# Tuning a minibinder against the small subunit of molybdopterin converting factor

The target was the small subunit of a bacterial molybdopterin converting factor: MVKVTVKLFATLQTGRFEIRNEEFEDGVTVNDVMCKYGLTKGQVLLILINGRHADYETPLAQGDTVALFPPIGGG

The starting design was a 71-residue minibinder: SKKEIYRLMEKAVNNKDKEELKKIKKELEEKYGERKRDAFQYLDAAIDVDFEDEGRREGALLLIKMFVNAL

The two are predicted to dock like this:
């Protein structure tokens, strides 16, 4: 099991949460985390793990913070 | 212009100058107000980054680009 902090930004928070501590099985990826919360690839534009750019296939490790950012409509 | 705003913020990140970013944020909040609240979440996230780490500075610049594009 790995402990991961999940942070959701902007409209991703609606009906969900801003920050949550979770436990996942070893080998968990960003995509697996997104699926748990009903998030699709079209809803997430930027993925940061511990502040560094990552993608949907990136595995998460013990103590990681994953932050998910949606597209923002232009102004 | 958006190009100039991005360049000012990029310079501040590269100089590891969080106080300059906070100053620019305050000026932009006065101009854009609450109508751009979601965009400012990206700038806030960028300001919280540890600028001593090169990879995290790159993450901050991505957030700033998204912020500026949403203005």
């Amino acid at each position: 099991m790995v402990k991961v902090t999940v942070k959701l930004f902007a409209t991703l928070q609606t009906g969900r949460f801003e920050i949550r501590n979770e436990e996942f099985e070893d080998g968990v990826t960003v995509n697996d985390v997104m699926c748990k919360y009903g998030l699709t690839k079209g809803q997430v534009l930027l993925i940061l793990i511990n502040g560094r750019h990552a993608d949907y296939e990136t595995p998460l490790a013990q103590g990681d913070t994953v932050a998910l950012f949606p597209p923002i409509g232009g102004g | 212009s958006k190009k100039e705003i991005y360049r000012l913020m990029e310079k501040a990140v590269n100089n590891k100058d969080k106080e300059e970013l906070k100053k620019i944020k305050k000026e932009l909040e006065e101009k854009y107000g609450e109508r751009k609240r979601d965009a400012f979440q990206y700038l806030d996230a960028a300001i919280d980054v540890d600028f001593e780490d090169e990879g995290r500075r790159e993450g901050a610049l991505l957030l700033i680009k998204m912020f500026v594009n949403a203005l």

The site centred on hydrophobic strand residues of the target, F9, L45, L46, L48 and F69. Its loops added A10, P70 and I72, along with a more polar stretch from N50 to H53. The binder covered this surface mainly with its third and fourth helices.

All structures and outcomes here were computed from models of the interface, and none was measured. Each variant was built on, and compared with, the best design so far, called the parent. Swaps always refer to the binder.

## 1. L8→A + K11→R + V49→L

L8→A + K11→R + V49→L greatly improved predicted binding. Positions 8 and 11, in the first helix, had no lasting target contact before or after. At loop position 49, the longer leucine just reached target G51, where valine had made no consistent contact. That made it the likeliest contributor, though this variant could not separate the swaps. All three were carried forward.

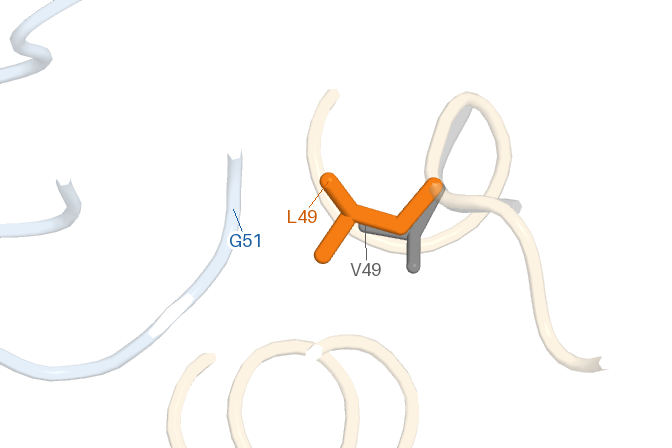
V49→L beside target G51, with the old side chain in gray, the new one in orange and the target in blue. In every panel, a dashed line is a polar contact in that particular model; a bond that most other predictions lack is treated as absent in the text.

## 2. D38→S + D53→T + L63→T

With D38→S + D53→T + L63→T, predicted binding fell sharply, and the model could not place the binder reliably. In the parent, D38 rested on target A10, D53 formed a salt bridge with target R52, and L63 lay against target L46, L48 and F69. Threonine offers neither aspartate's charge nor leucine's hydrophobic reach, so either loss could have mattered.

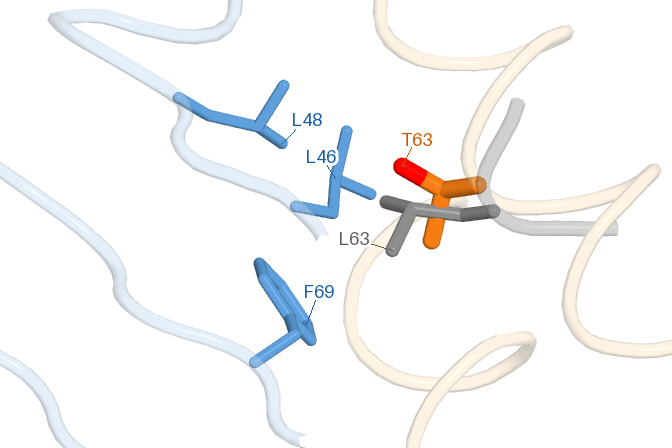
L63→T with target L46, L48 and F69.

## 3. K36→Q + G55→A + L62→Y

The model rated K36→Q + G55→A + L62→Y far less likely to bind and found no dependable pose. The parent's K36 had grazed target G74 and G75, its G55 had grazed target G51 and R52, and its L62 had leaned on target L46 and H53. Added bulk at 55 or 62 may have crowded the interface, but the cause stayed unresolved.

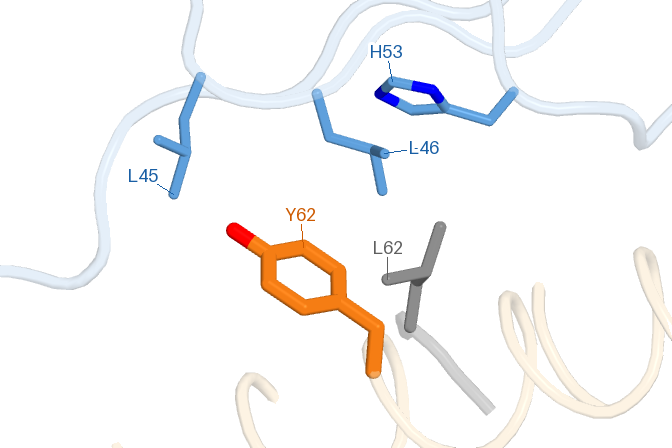
L62→Y with target L45, L46 and H53.

## 4. A39→V

A39→V left predicted binding essentially unchanged. Alanine at this third-helix position only brushed target I72, while the larger valine sat firmly against it. The fuller hydrophobic contact brought no clear benefit, and the parent kept its alanine.

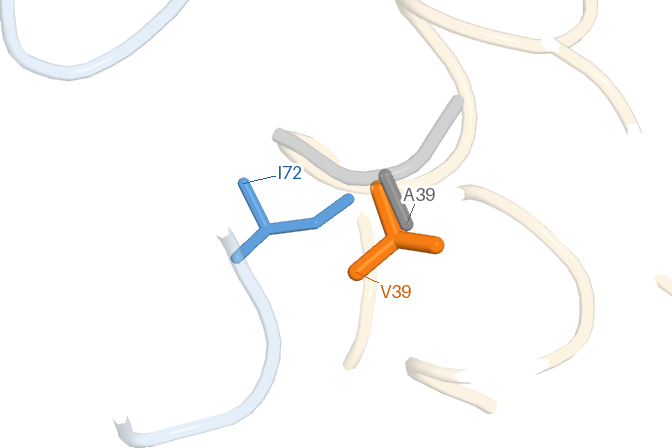
A39→V beside target I72.

## 5. D38→E

Predicted binding held about level with D38→E. Both acids touched target A10 from the third helix, suggesting that the position had room for a longer side chain. Elsewhere, binder R56 lost its contact with target R52 at no evident net cost. The swap was not kept.

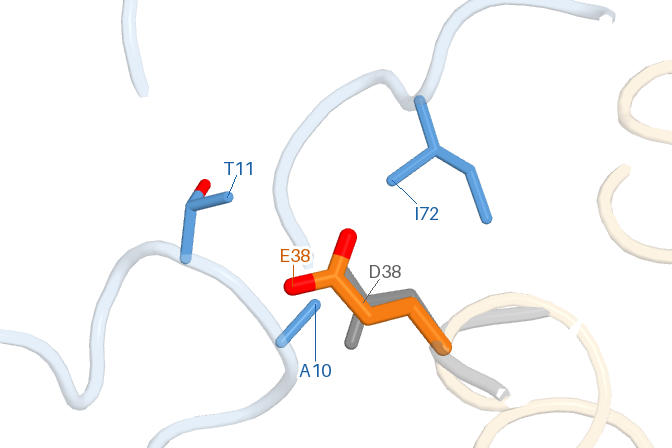
D38→E with target A10, T11 and I72.

## 6. L62→V + L63→R

L62→V + L63→R greatly reduced predicted binding and left the binder's placement uncertain. These fourth-helix leucines had together covered target L46, L48, H53 and F69. Arginine at 63 would bring a charge onto a hydrophobic patch, where shedding water is costly. That was a plausible cause, although the shorter valine at 62 may have contributed.

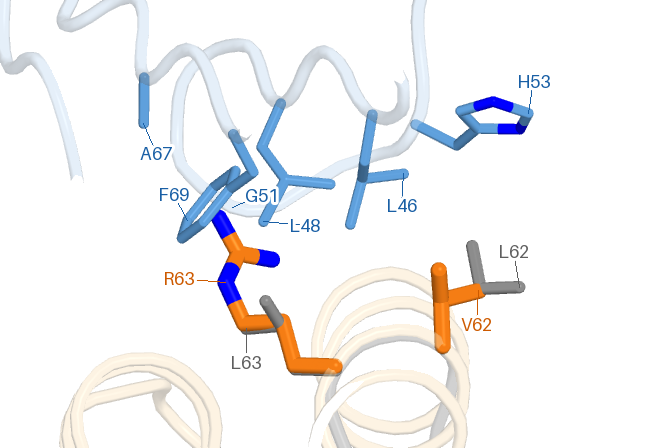
L62→V + L63→R laid onto the parent's pose, with target L46, L48, H53 and F69.

## 7. A39→K + L62→A

A39→K + L62→A made the design less likely to bind, by the model. Alanine at 62 still reached target L46 but no longer H53. Lysine at 39 only skimmed target I72 and G73, and neighbouring binder D38 came away from target A10. Thinner packing on either helix could have explained the decline.

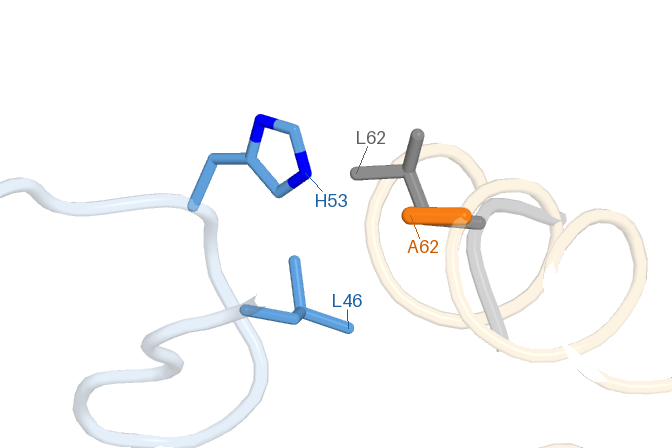
L62→A with target L46 and H53.

## 8. L49→V

L49→V, a return to the starting residue, cut predicted binding steeply. Leucine's light touch on target G51 disappeared with the shorter valine. Because binder A8 and R11 remained, this isolated L49 as important to the first variant's gain. So faint a contact hardly explained the size of the effect; leucine may also have steadied the binder's own loop. L49 stayed.

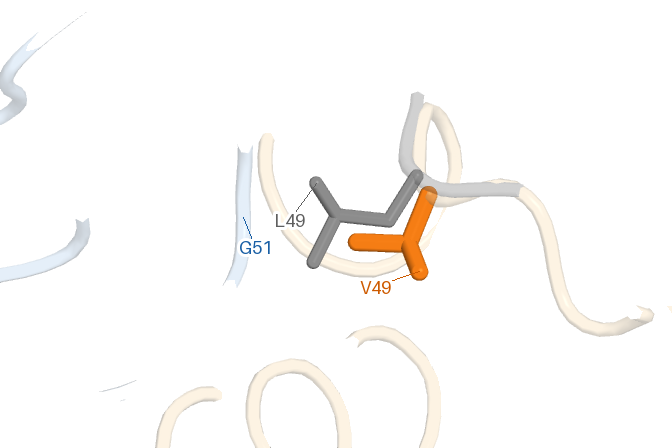
L49→V beside target G51.

## 9. Q41→E + A45→K + G55→D

Predicted binding was much reduced by Q41→E + A45→K + G55→D. Glutamate at 41 lost glutamine's hydrogen bond to the backbone of target A10, as expected when a donor amide becomes a carboxylate. Lysine at 45 still met target F9 and F69, but brought a charge to a spot that alanine had filled. Aspartate at 55 settled against target R52, while binder L63 lost target L48. The changes at 41 and 45 looked most suspect, though neither was isolated.

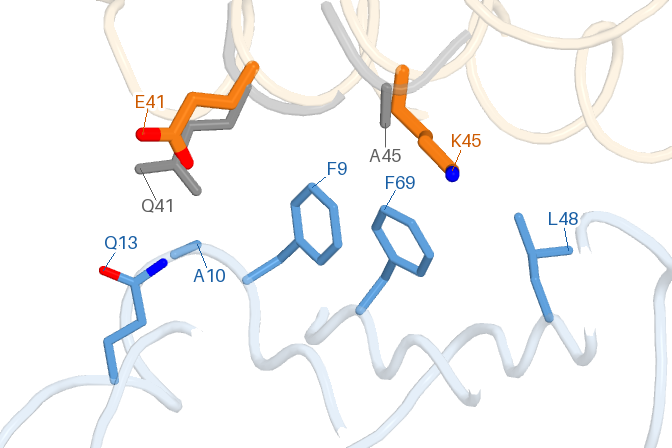
Q41→E + A45→K with target F9, A10, Q13, L48 and F69.

## 10. Y42→E

Y42→E made little difference to predicted binding. The third-helix tyrosine had lain against target F69, P70 and I72 and hydrogen-bonded to the P70 backbone. Glutamate kept only the I72 contact. The contacts did not explain why losing so much cost so little. The parent retained Y42.

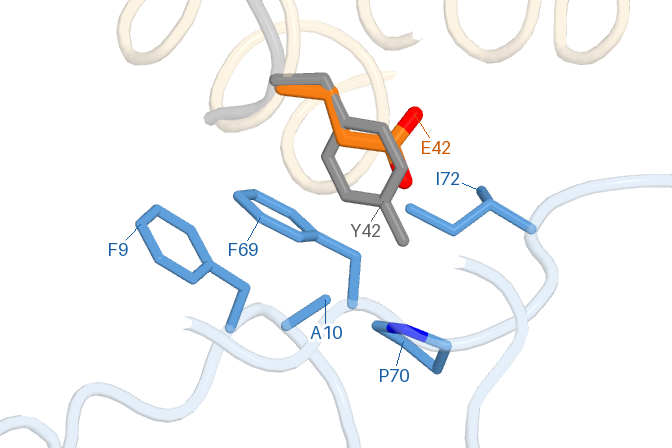
Y42→E with target F9, A10, F69, P70 and I72.

## 11. M66→L

After M66→L, the design was about as likely to bind as its parent, by the model. Both side chains reached from the fourth helix to target L45 and L46, so one hydrophobic residue apparently stood in for another of similar size. Methionine remained in the parent.

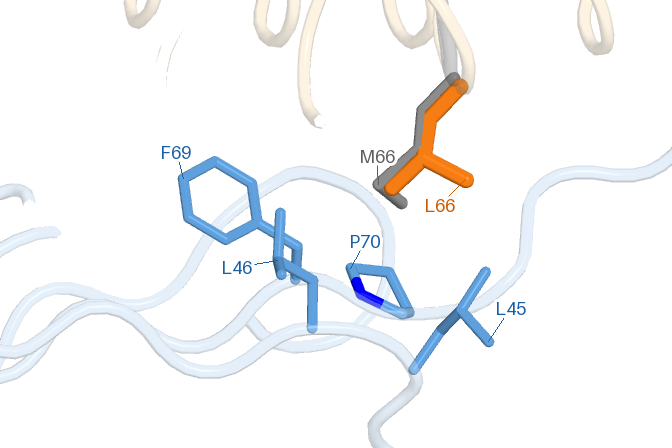
M66→L with target L45, L46, F69 and P70.

## 12. L62→R

L62→R improved predicted binding. Arginine touched the same target residues as leucine, L46 and H53, with no new salt bridge or hydrogen bond to account for the gain. Its long hydrocarbon stem may have preserved the packing while its charged tip stayed in water. This variant became the parent.

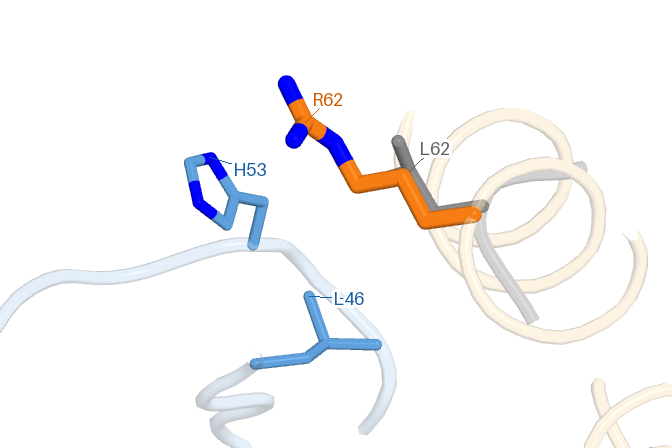
L62→R with target L46 and H53.

## 13. A45→G + L49→A + A70→G

A45→G + L49→A + A70→G brought a large drop in predicted binding. Each swap trimmed a hydrophobic side chain: position 45 lost target F9 and F69, position 49 lost its now firmer contact with target G51, and position 70 only grazed target I72. The glycines may also have loosened their helices. Given the earlier result at 49, the cost of the other swaps was uncertain.

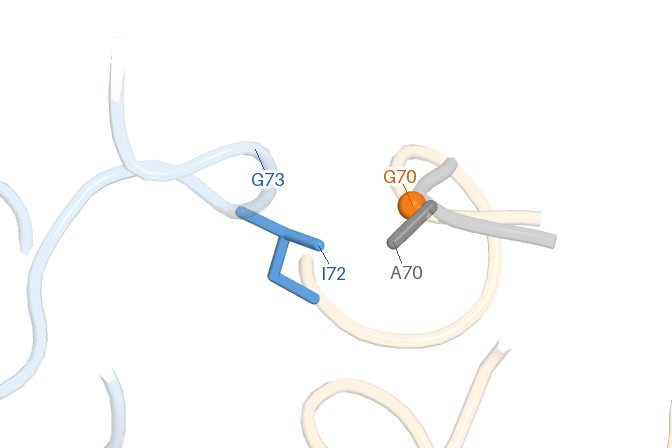
A70→G with target I72 and G73.

## 14. Y42→V + G59→L

By the model, Y42→V + G59→L was far less likely to bind. Valine at 42 kept target I72 but lost F69 and the hydrogen bond to P70. In the fourth helix, G59 had skimmed target L48 and G51, whereas leucine pressed on target L46, L48 and R52.

Binder Q41 and R56 gained hydrogen bonds, but binder R62, L63 and M66 lost contact with target H53, L48 and L46, respectively. Since Y42 had been replaceable by glutamate, leucine wedging into a tight space seemed the likelier cause, though valine's poor fit to helices could also have counted.

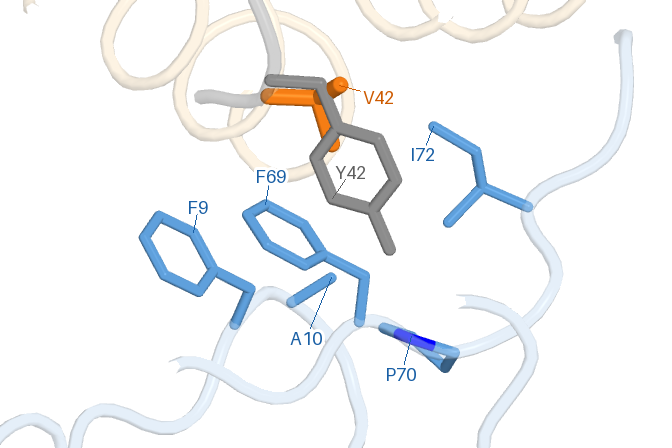
Y42→V with target F9, A10, F69, P70 and I72.

## 15. D53→Y + R56→N + A70→N

D53→Y + R56→N + A70→N strongly reduced predicted binding, leaving no trustworthy pose. The parent's D53 had paired with the charge of target R52, and its R56 had hydrogen-bonded to the target N50 backbone while lying along G51 and R52. The variant removed that acid, shortened the donor and put a polar amide where binder A70 had met target I72. Any of these could have hurt.

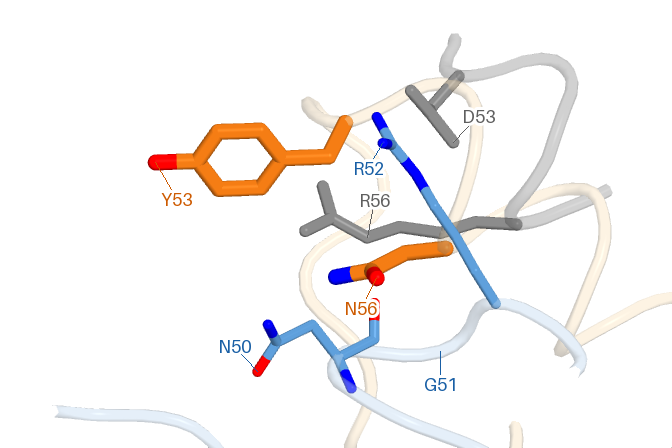
D53→Y + R56→N with target N50, G51 and R52.

## 16. E19→K + G59→S

Predicted binding improved with E19→K + G59→S. Serine at 59 nestled against target L48 and hydrogen-bonded to the backbone of target G51, both of which glycine had only brushed. Binder Q41 gained a hydrogen bond to target Q13 and binder Y42 settled onto target P70, while binder R62 and L63 lost target H53 and L48, respectively.

Those two losses had also accompanied leucine at 59, so they alone were unlikely to explain that variant's decline. Serine's small size and hydroxyl probably suited the gap, although an effect of the charge reversal at 19, off the interface in the second helix, could not be excluded. Both swaps were kept.

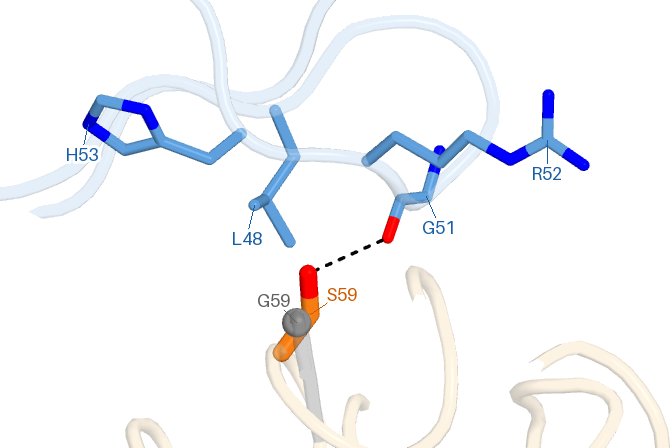
G59→S with target L48, G51, R52 and H53.

## The final design

The best design overall was variant 16: SKKEIYRAMERAVNNKDKKELKKIKKELEEKYGERKRDAFQYLDAAIDLDFEDEGRRESALRLIKMFVNAL

It carried L8→A + K11→R + E19→K + V49→L + G59→S + L62→R. Its interface was modelled with confidence, and its predicted binding was greatly improved over the start.

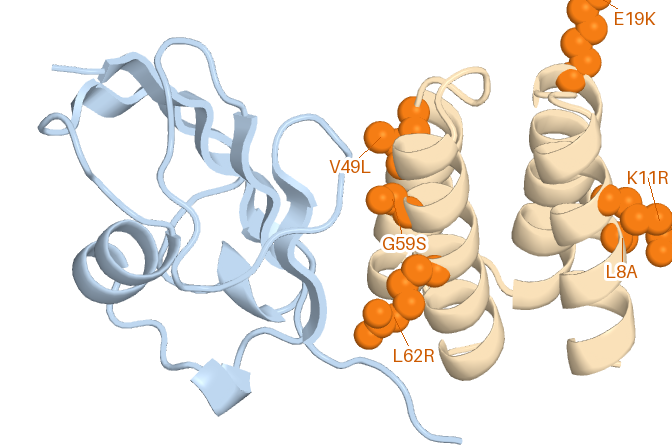
The final complex, with the target in pale blue, the binder in pale orange and the side chains that differ from the start as orange spheres.

## What this target wants from a binder

The predictions favored hydrophobic cover for the target's hydrophobic face: binder A45 against F9 and F69, binder L63 against L46 and F69, methionine or leucine at binder 66 against L45 and L46, and binder A70 against I72. Variants with charged or polar residues at 45, 63 or 70, or glycines at 45 and 70, fared badly, though always alongside other swaps.

Around target G51, the clearest preference was for leucine over valine at binder 49. The favored design also met this loop with an acid at 53 for target R52, a long hydrogen-bond donor at 56 for the target N50 backbone, and a small serine at 59 for the target G51 backbone. Elsewhere, binder Q41 bonded to target A10 and Q13, and arginine outperformed leucine at binder 62.

Binder positions 38, 39 and 42 each tolerated a single swap without benefit. On these predictions, the changes to avoid were shortening L49 and, less certainly, adding bulk at 59, removing the polar partners of the target's loops, or burying a charge against its phenylalanines.